Editing an antibody against a tetratricopeptide repeat protein

The target was a tetratricopeptide repeat protein from Pseudomonadota: MPTENVIQKSAALRGKGKFDDAIELIERSIHNIDPDTKVIAWLEAFRAAKEKGDQALTRKYAELVASEEPDMPSVQDYL

The starting antibody Fv, with heavy (HC) and light (LC) chains each numbered sequentially: VH: QVQLVQSGAEVKKPGASVKVSCKASGYSFNDRALHWVRQAPGQGLEWIGKIFIVEDSVHFNQKFEDRATLTVDRSTSTVYMELSSLRSEDTAVYYCAKGRRRERDYWGQGTTVTVSS VL: DIQMTQSPSSLSASVGDRVTITCRTSGNVKRRLAWYQQKPGKAPKLLIYNIDNLSDAVPSRFSGSGSGTDYTLTISSLQPEDFATYYCQHHNYGTSTFGGGTKVEIK

The two are predicted to dock like this:
Amino acid sequence: MPTENVIQKSAALRGKGKFDDAIELIERSIHNIDPDTKVIAWLEAFRAAKEKGDQALTRKYAELVASEEPDMPSVQDYL
Amino acid sequence: QVQLVQSGAEVKKPGASVKVSCKASGYSFNDRALHWVRQAPGQGLEWIGKIFIVEDSVHFNQKFEDRATLTVDRSTSTVYMELSSLRSEDTAVYYCAKGRRRERDYWGQGTTVTVSS
Amino acid sequence: DIQMTQSPSSLSASVGDRVTITCRTSGNVKRRLAWYQQKPGKAPKLLIYNIDNLSDAVPSRFSGSGSGTDYTLTISSLQPEDFATYYCQHHNYGTSTFGGGTKVEIK
């Protein structure tokens, strides 16, 4: 499955307020996402968790983003 | 194959501006930061700033905050660094570099900017 | 911002020597400390990341160590191709800082 397609679909679900669906799509697809692009996928899950207001999930995905790009600005306050 | 190709050498007068381009290929352009570093003749490396392309987030060395601008053209996978109010001290080789994933880095070939009267 | 002080600024050494270059930091780098090698006319090349991890294809004679505010790059047996300038670097989400460099020259 194309990486851009999954990330775009997740963002659309988040824009509709379907945060759990957006996160689930990333989680079930992550094994097939290009290693160089995993940071963008985790960032999308992070955004969905943050907009949902789930602090534990927000931290989980912030840590996953930081594992790929330690310096990603948007996640720093949630580590 | 990851490649960063920079624009050619520039000669400028004090007070002018310079705009250096860095065209990226061989990787997912939006997925990594892109840094700018310069090196004056006989001097060490000096970090200018970086852009996190996915977030449109730009960060500068405080020394350059008032004079430097980073912009991006996503359609051509190109980052531009503009430095204004040039001084002779700005004479340097300017490098772009891809943000590291873990164990390997990639740098552009460098762009020589000469500022002289 | 974290300040990076390298020492020495230059050194002369012979092939086979053990070379040690130090980097003192003004604060906690949270393991975000790297070492670069640069030869004249070339872009820098990453040697060490996260204090002590070798970058891909870097010879095992290079090693990094340190804790607190004191960090070290060691070349266990200097080779002709190691004559270069070495830089430590700290990086975080909002800033990056290089040390002043250490030039390693043939004695």

All structures and binding outcomes here were computed, not measured.

Trial 1. HC R101K, in CDR-H3, left the modelled interaction about the same. Neither version could be placed reliably on the target, so there were no contacts to compare. The starting design remained the current lead.

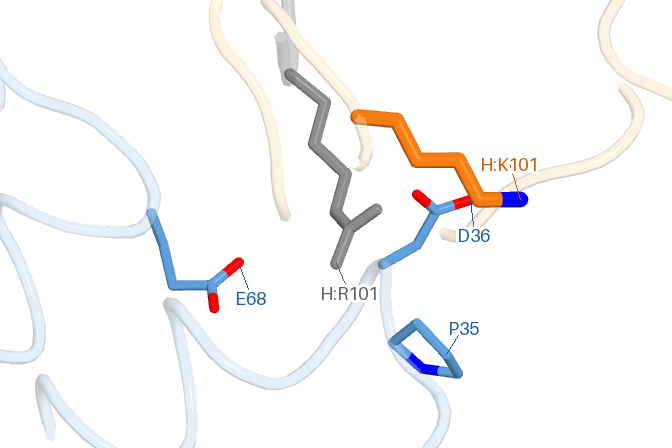
HC R101K with target Pro35, Asp36 and Glu68, showing the old side chain in gray, the new in orange and target residues in blue. In every panel, a dashed line is a polar contact in that particular model; the description keeps to bonds found in a majority of the models.

Trial 2. HC D31S, in CDR-H1, was strongly favored by the calculation and became the current lead. The antibody now had a credible pose, with HC Ser31 grazing target Asp36, Val39 and Ile40. Such light contact suggested that the benefit came largely from removing a negative charge beside target Asp36.

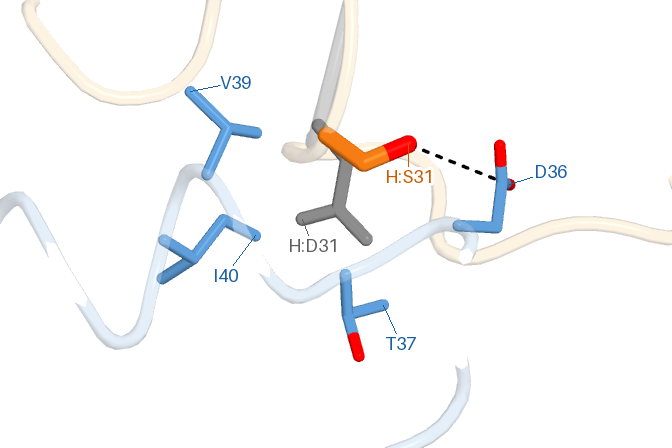
HC D31S with target Asp36, Thr37, Val39 and Ile40.

Trial 3. With LC R32I, in CDR-L1, the modelled interaction got weaker. The arginine had formed a salt bridge with target Asp71 and a hydrogen bond to the backbone of target Pro70. Isoleucine could make neither and simply rested against the proline. LC His91 also lost its hydrogen bond to target Asp71, and a new salt bridge from HC Lys50 to that aspartate apparently did not compensate.

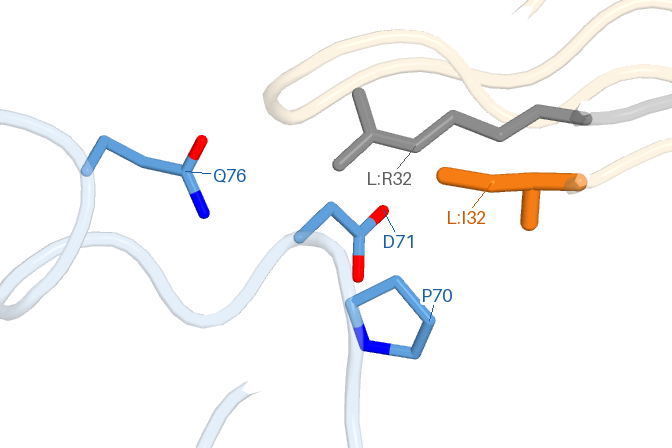
LC R32I with target Pro70, Asp71 and Gln76.

Trial 4. The calculation disfavored HC F52L, in CDR-H2. Phenylalanine had lain against target Glu69, Asp71, Met72 and Pro73, but the smaller leucine missed the proline. HC Val54 left target Leu43, and target Asp71 lost its bonds to LC Arg32 and His91. Although HC Lys50 gained salt bridges, the ring seemed better at seating the surrounding interface.

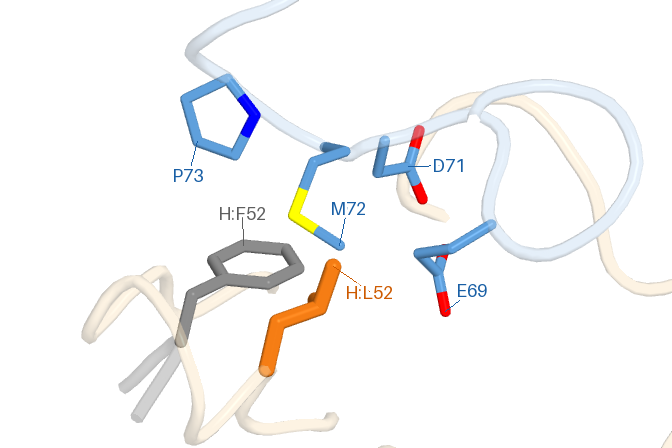
HC F52L with target Glu69, Asp71, Met72 and Pro73.

Trial 5. HC S28N, in CDR-H1, made the modelled interaction stronger and joined HC D31S in the current lead. Serine had brushed target Asp36, Thr37 and Ile40, while asparagine brushed target Glu4, Thr37 and Ile40. This small shift did not clearly explain the gain.

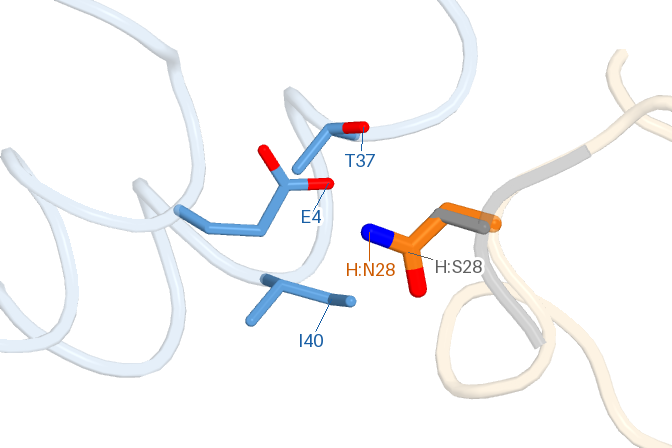
HC S28N with target Glu4, Thr37 and Ile40.

Trial 6. HC N30L, also in CDR-H1, made little difference to the calculation and was not kept. Both side chains only skimmed target Ile40, so leucine probably buried little of its hydrophobic surface. A new hydrogen bond between HC Asn28 and target Thr37 brought no evident benefit.

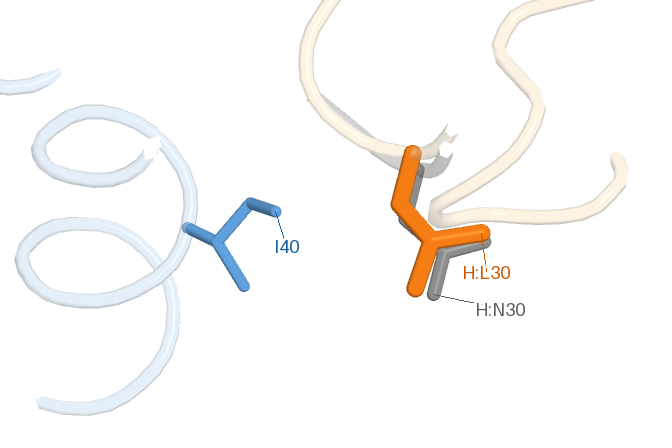
HC N30L with target Ile40.

Trial 7. The modelled interaction got much weaker with HC F52N. In place of the ring's broad packing, asparagine made only glancing contact with target Glu69, Asp71 and Met72. HC Val54 lost target Leu43, and LC Arg32 lost its bonds to target Pro70 and Asp71. A small polar side chain apparently could not fill this space, despite new hydrogen bonds elsewhere.

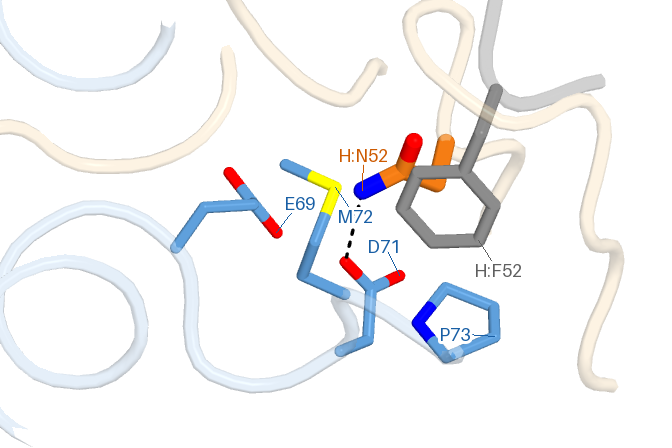
HC F52N with target Glu69, Asp71, Met72 and Pro73.

Trial 8. HC F52W was neither favored nor disfavored by the calculation, and the current lead kept phenylalanine. Tryptophan covered the same target residues, including Pro73, which supported the idea that a broad aromatic face mattered here. HC Val54 gained a backbone hydrogen bond to target Arg47, while HC Arg32 lost its salt bridge with target Glu68.

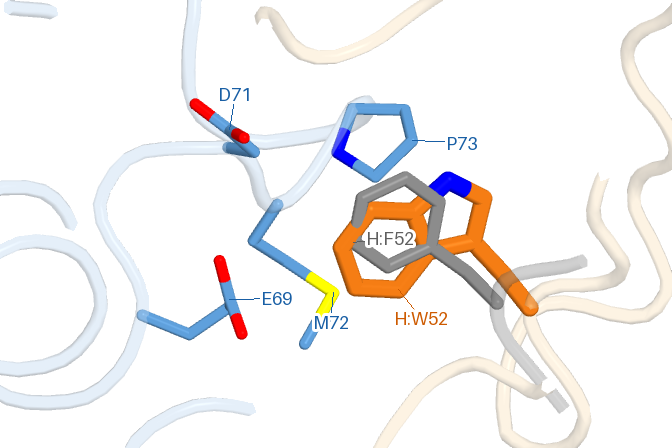
HC F52W with target Glu69, Asp71, Met72 and Pro73.

Trial 9. After HC Y27L, in CDR-H1, the modelled interaction was essentially unchanged. Tyrosine had only just reached target Asp36, and leucine made no consistent contact. This ring seemed to contribute little at the interface, and the edit was not carried forward.

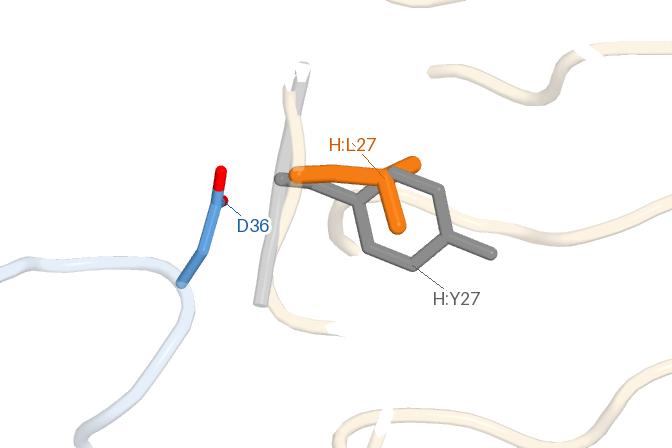
HC Y27L with target Asp36.

Trial 10. HC R101K, now tried alongside the two retained edits, was again neutral in the calculation and was left out. Arginine had grazed target Glu68, whereas lysine packed against it and formed a salt bridge. The cost of pulling charged groups away from water may have cancelled the attraction.

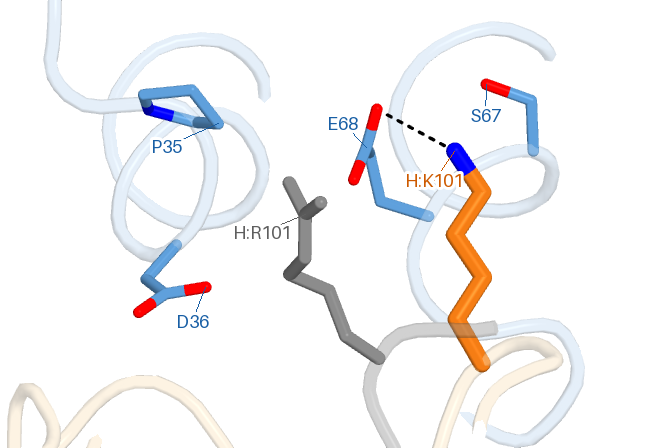
HC R101K with target Pro35, Asp36, Ser67 and Glu68.

Trial 11. LC Y93G, in CDR-L3, was disfavored by the calculation. Tyrosine had rested on target Asp71, Pro73 and Gln76, while glycine kept only faint contact with the aspartate. Hydrogen bonds from LC Arg32 to target Pro70 and from LC His91 to target Asp71 also disappeared, though HC Lys50 gained a salt bridge. Lost packing and a more flexible loop could both have contributed.

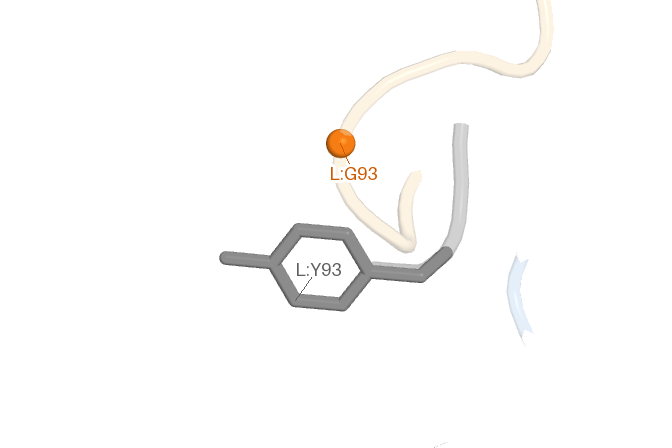
LC Y93G, with the old binder laid onto the new pose and no target residue close enough to draw.

Trial 12. The calculation strongly disfavored HC E55R, in CDR-H2. Glutamate had packed against target Met72 and Ser74, hydrogen bonding to both the backbone and side chain of that serine. With arginine, the antibody could no longer be placed reliably. A likely reason was that a hydrogen bond acceptor had given way to a longer, positively charged donor.

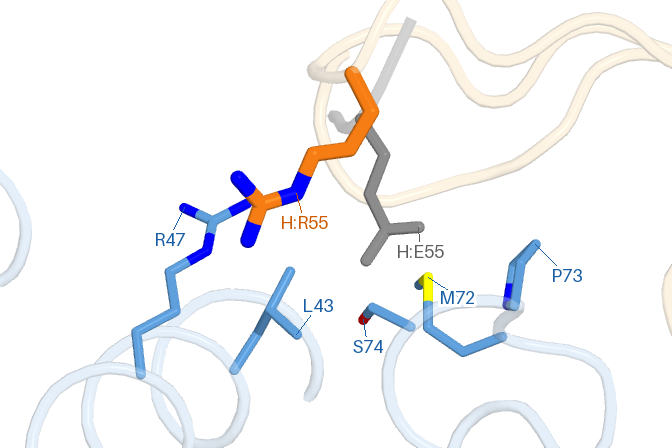
HC E55R laid onto the earlier design's pose, with target Leu43, Arg47, Met72, Pro73 and Ser74.

Trial 13. HC F52S made the modelled interaction far weaker. Serine kept the contact with target Pro73 but gave up the ring's packing on target Glu69, Asp71 and Met72. LC Arg32 and His91 lost their bonds to the target loop as well. Once again, shrinking this side chain appeared to unsettle the light chain's contacts.

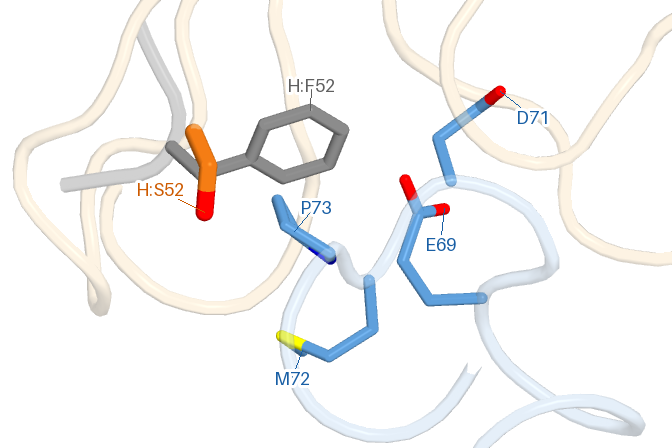
HC F52S with target Glu69, Asp71, Met72 and Pro73.

Trial 14. With LC Y93P, the modelled interaction got stronger, and the edit entered the current lead. Proline kept tyrosine's packing on target Asp71 and Gln76. It did not retain target Pro73, but HC His59 picked up that contact, and HC Val54 gained a backbone hydrogen bond to target Arg47. Taken with the glycine result, this suggested that a compact, rigid residue able to pack could serve better than an aromatic one.

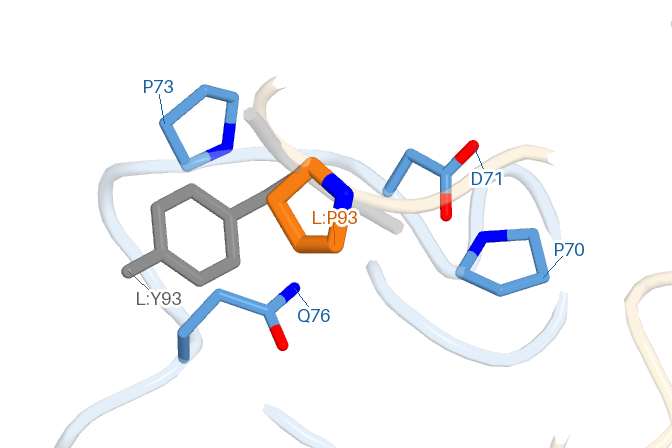
LC Y93P with target Pro70, Asp71, Pro73 and Gln76.

Trial 15. HC R104M, in CDR-H3, weakened the modelled interaction and was dropped. Neither residue touched the target consistently, so direct contacts did not explain the result. Elsewhere, some contacts formed, but HC Ser31, Val54 and His59 lost their links to target Asp36, Arg47 and Pro73, respectively. The arginine may have supported the loop's shape or supplied long-range attraction to the acidic site.

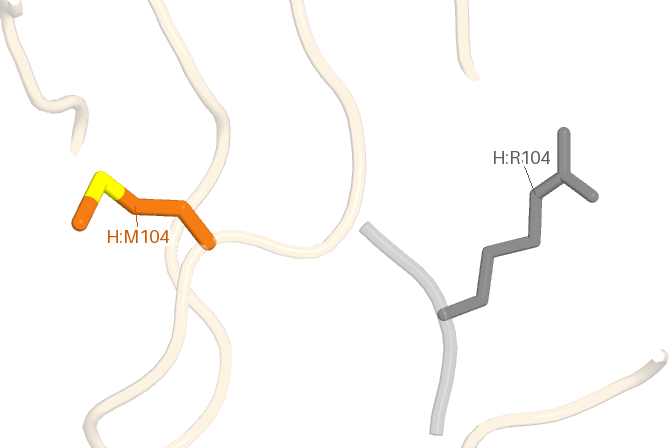
HC R104M, with the old binder laid onto the new pose and no target residue near enough to show.

The best design carried HC S28N/D31S and LC Y93P. Its predicted interface was confident, and the calculation favored it strongly over the start: VH: QVQLVQSGAEVKKPGASVKVSCKASGYNFNSRALHWVRQAPGQGLEWIGKIFIVEDSVHFNQKFEDRATLTVDRSTSTVYMELSSLRSEDTAVYYCAKGRRRERDYWGQGTTVTVSS VL: DIQMTQSPSSLSASVGDRVTITCRTSGNVKRRLAWYQQKPGKAPKLLIYNIDNLSDAVPSRFSGSGSGTDYTLTISSLQPEDFATYYCQHHNPGTSTFGGGTKVEIK

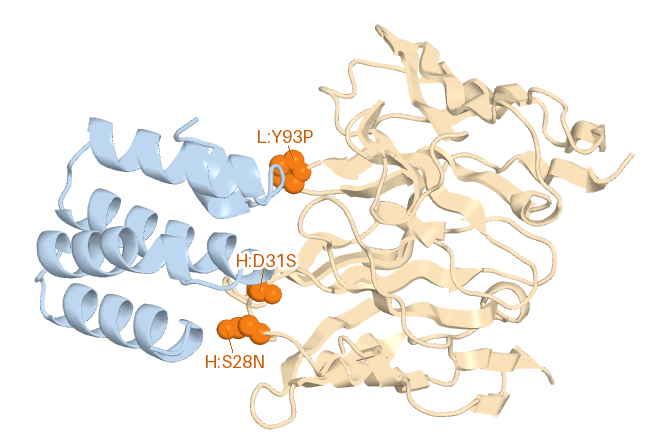
The final complex, with the target in pale blue, the binder in pale orange and side chains that differ from the start as orange spheres.

The predictions favored a binder that combined aromatic packing with polar contacts around the target loop from Glu69 to Met72. HC position 52 needed a broad ring, either phenylalanine or tryptophan. LC Arg32 and His91 supplied charge and hydrogen bonding to target Asp71, HC Glu55 accepted hydrogen bonds from target Ser74, and proline was the best residue tried at LC position 93.

Near target Asp36, the predictions preferred a small neutral serine at HC position 31 and asparagine at HC position 28. In the final model, HC Arg32 and Lys98 formed salt bridges with that aspartate, and HC Val54 covered hydrophobic target Ile40, Leu43 and Met72, though none of these three binder residues was edited.

The calculation argued against aspartate at HC position 31, smaller nonaromatic residues at HC position 52, charge reversal at HC position 55, glycine at LC position 93, and hydrophobic replacements for LC Arg32 or HC Arg104. An added salt bridge was not enough to ensure a stronger predicted interaction.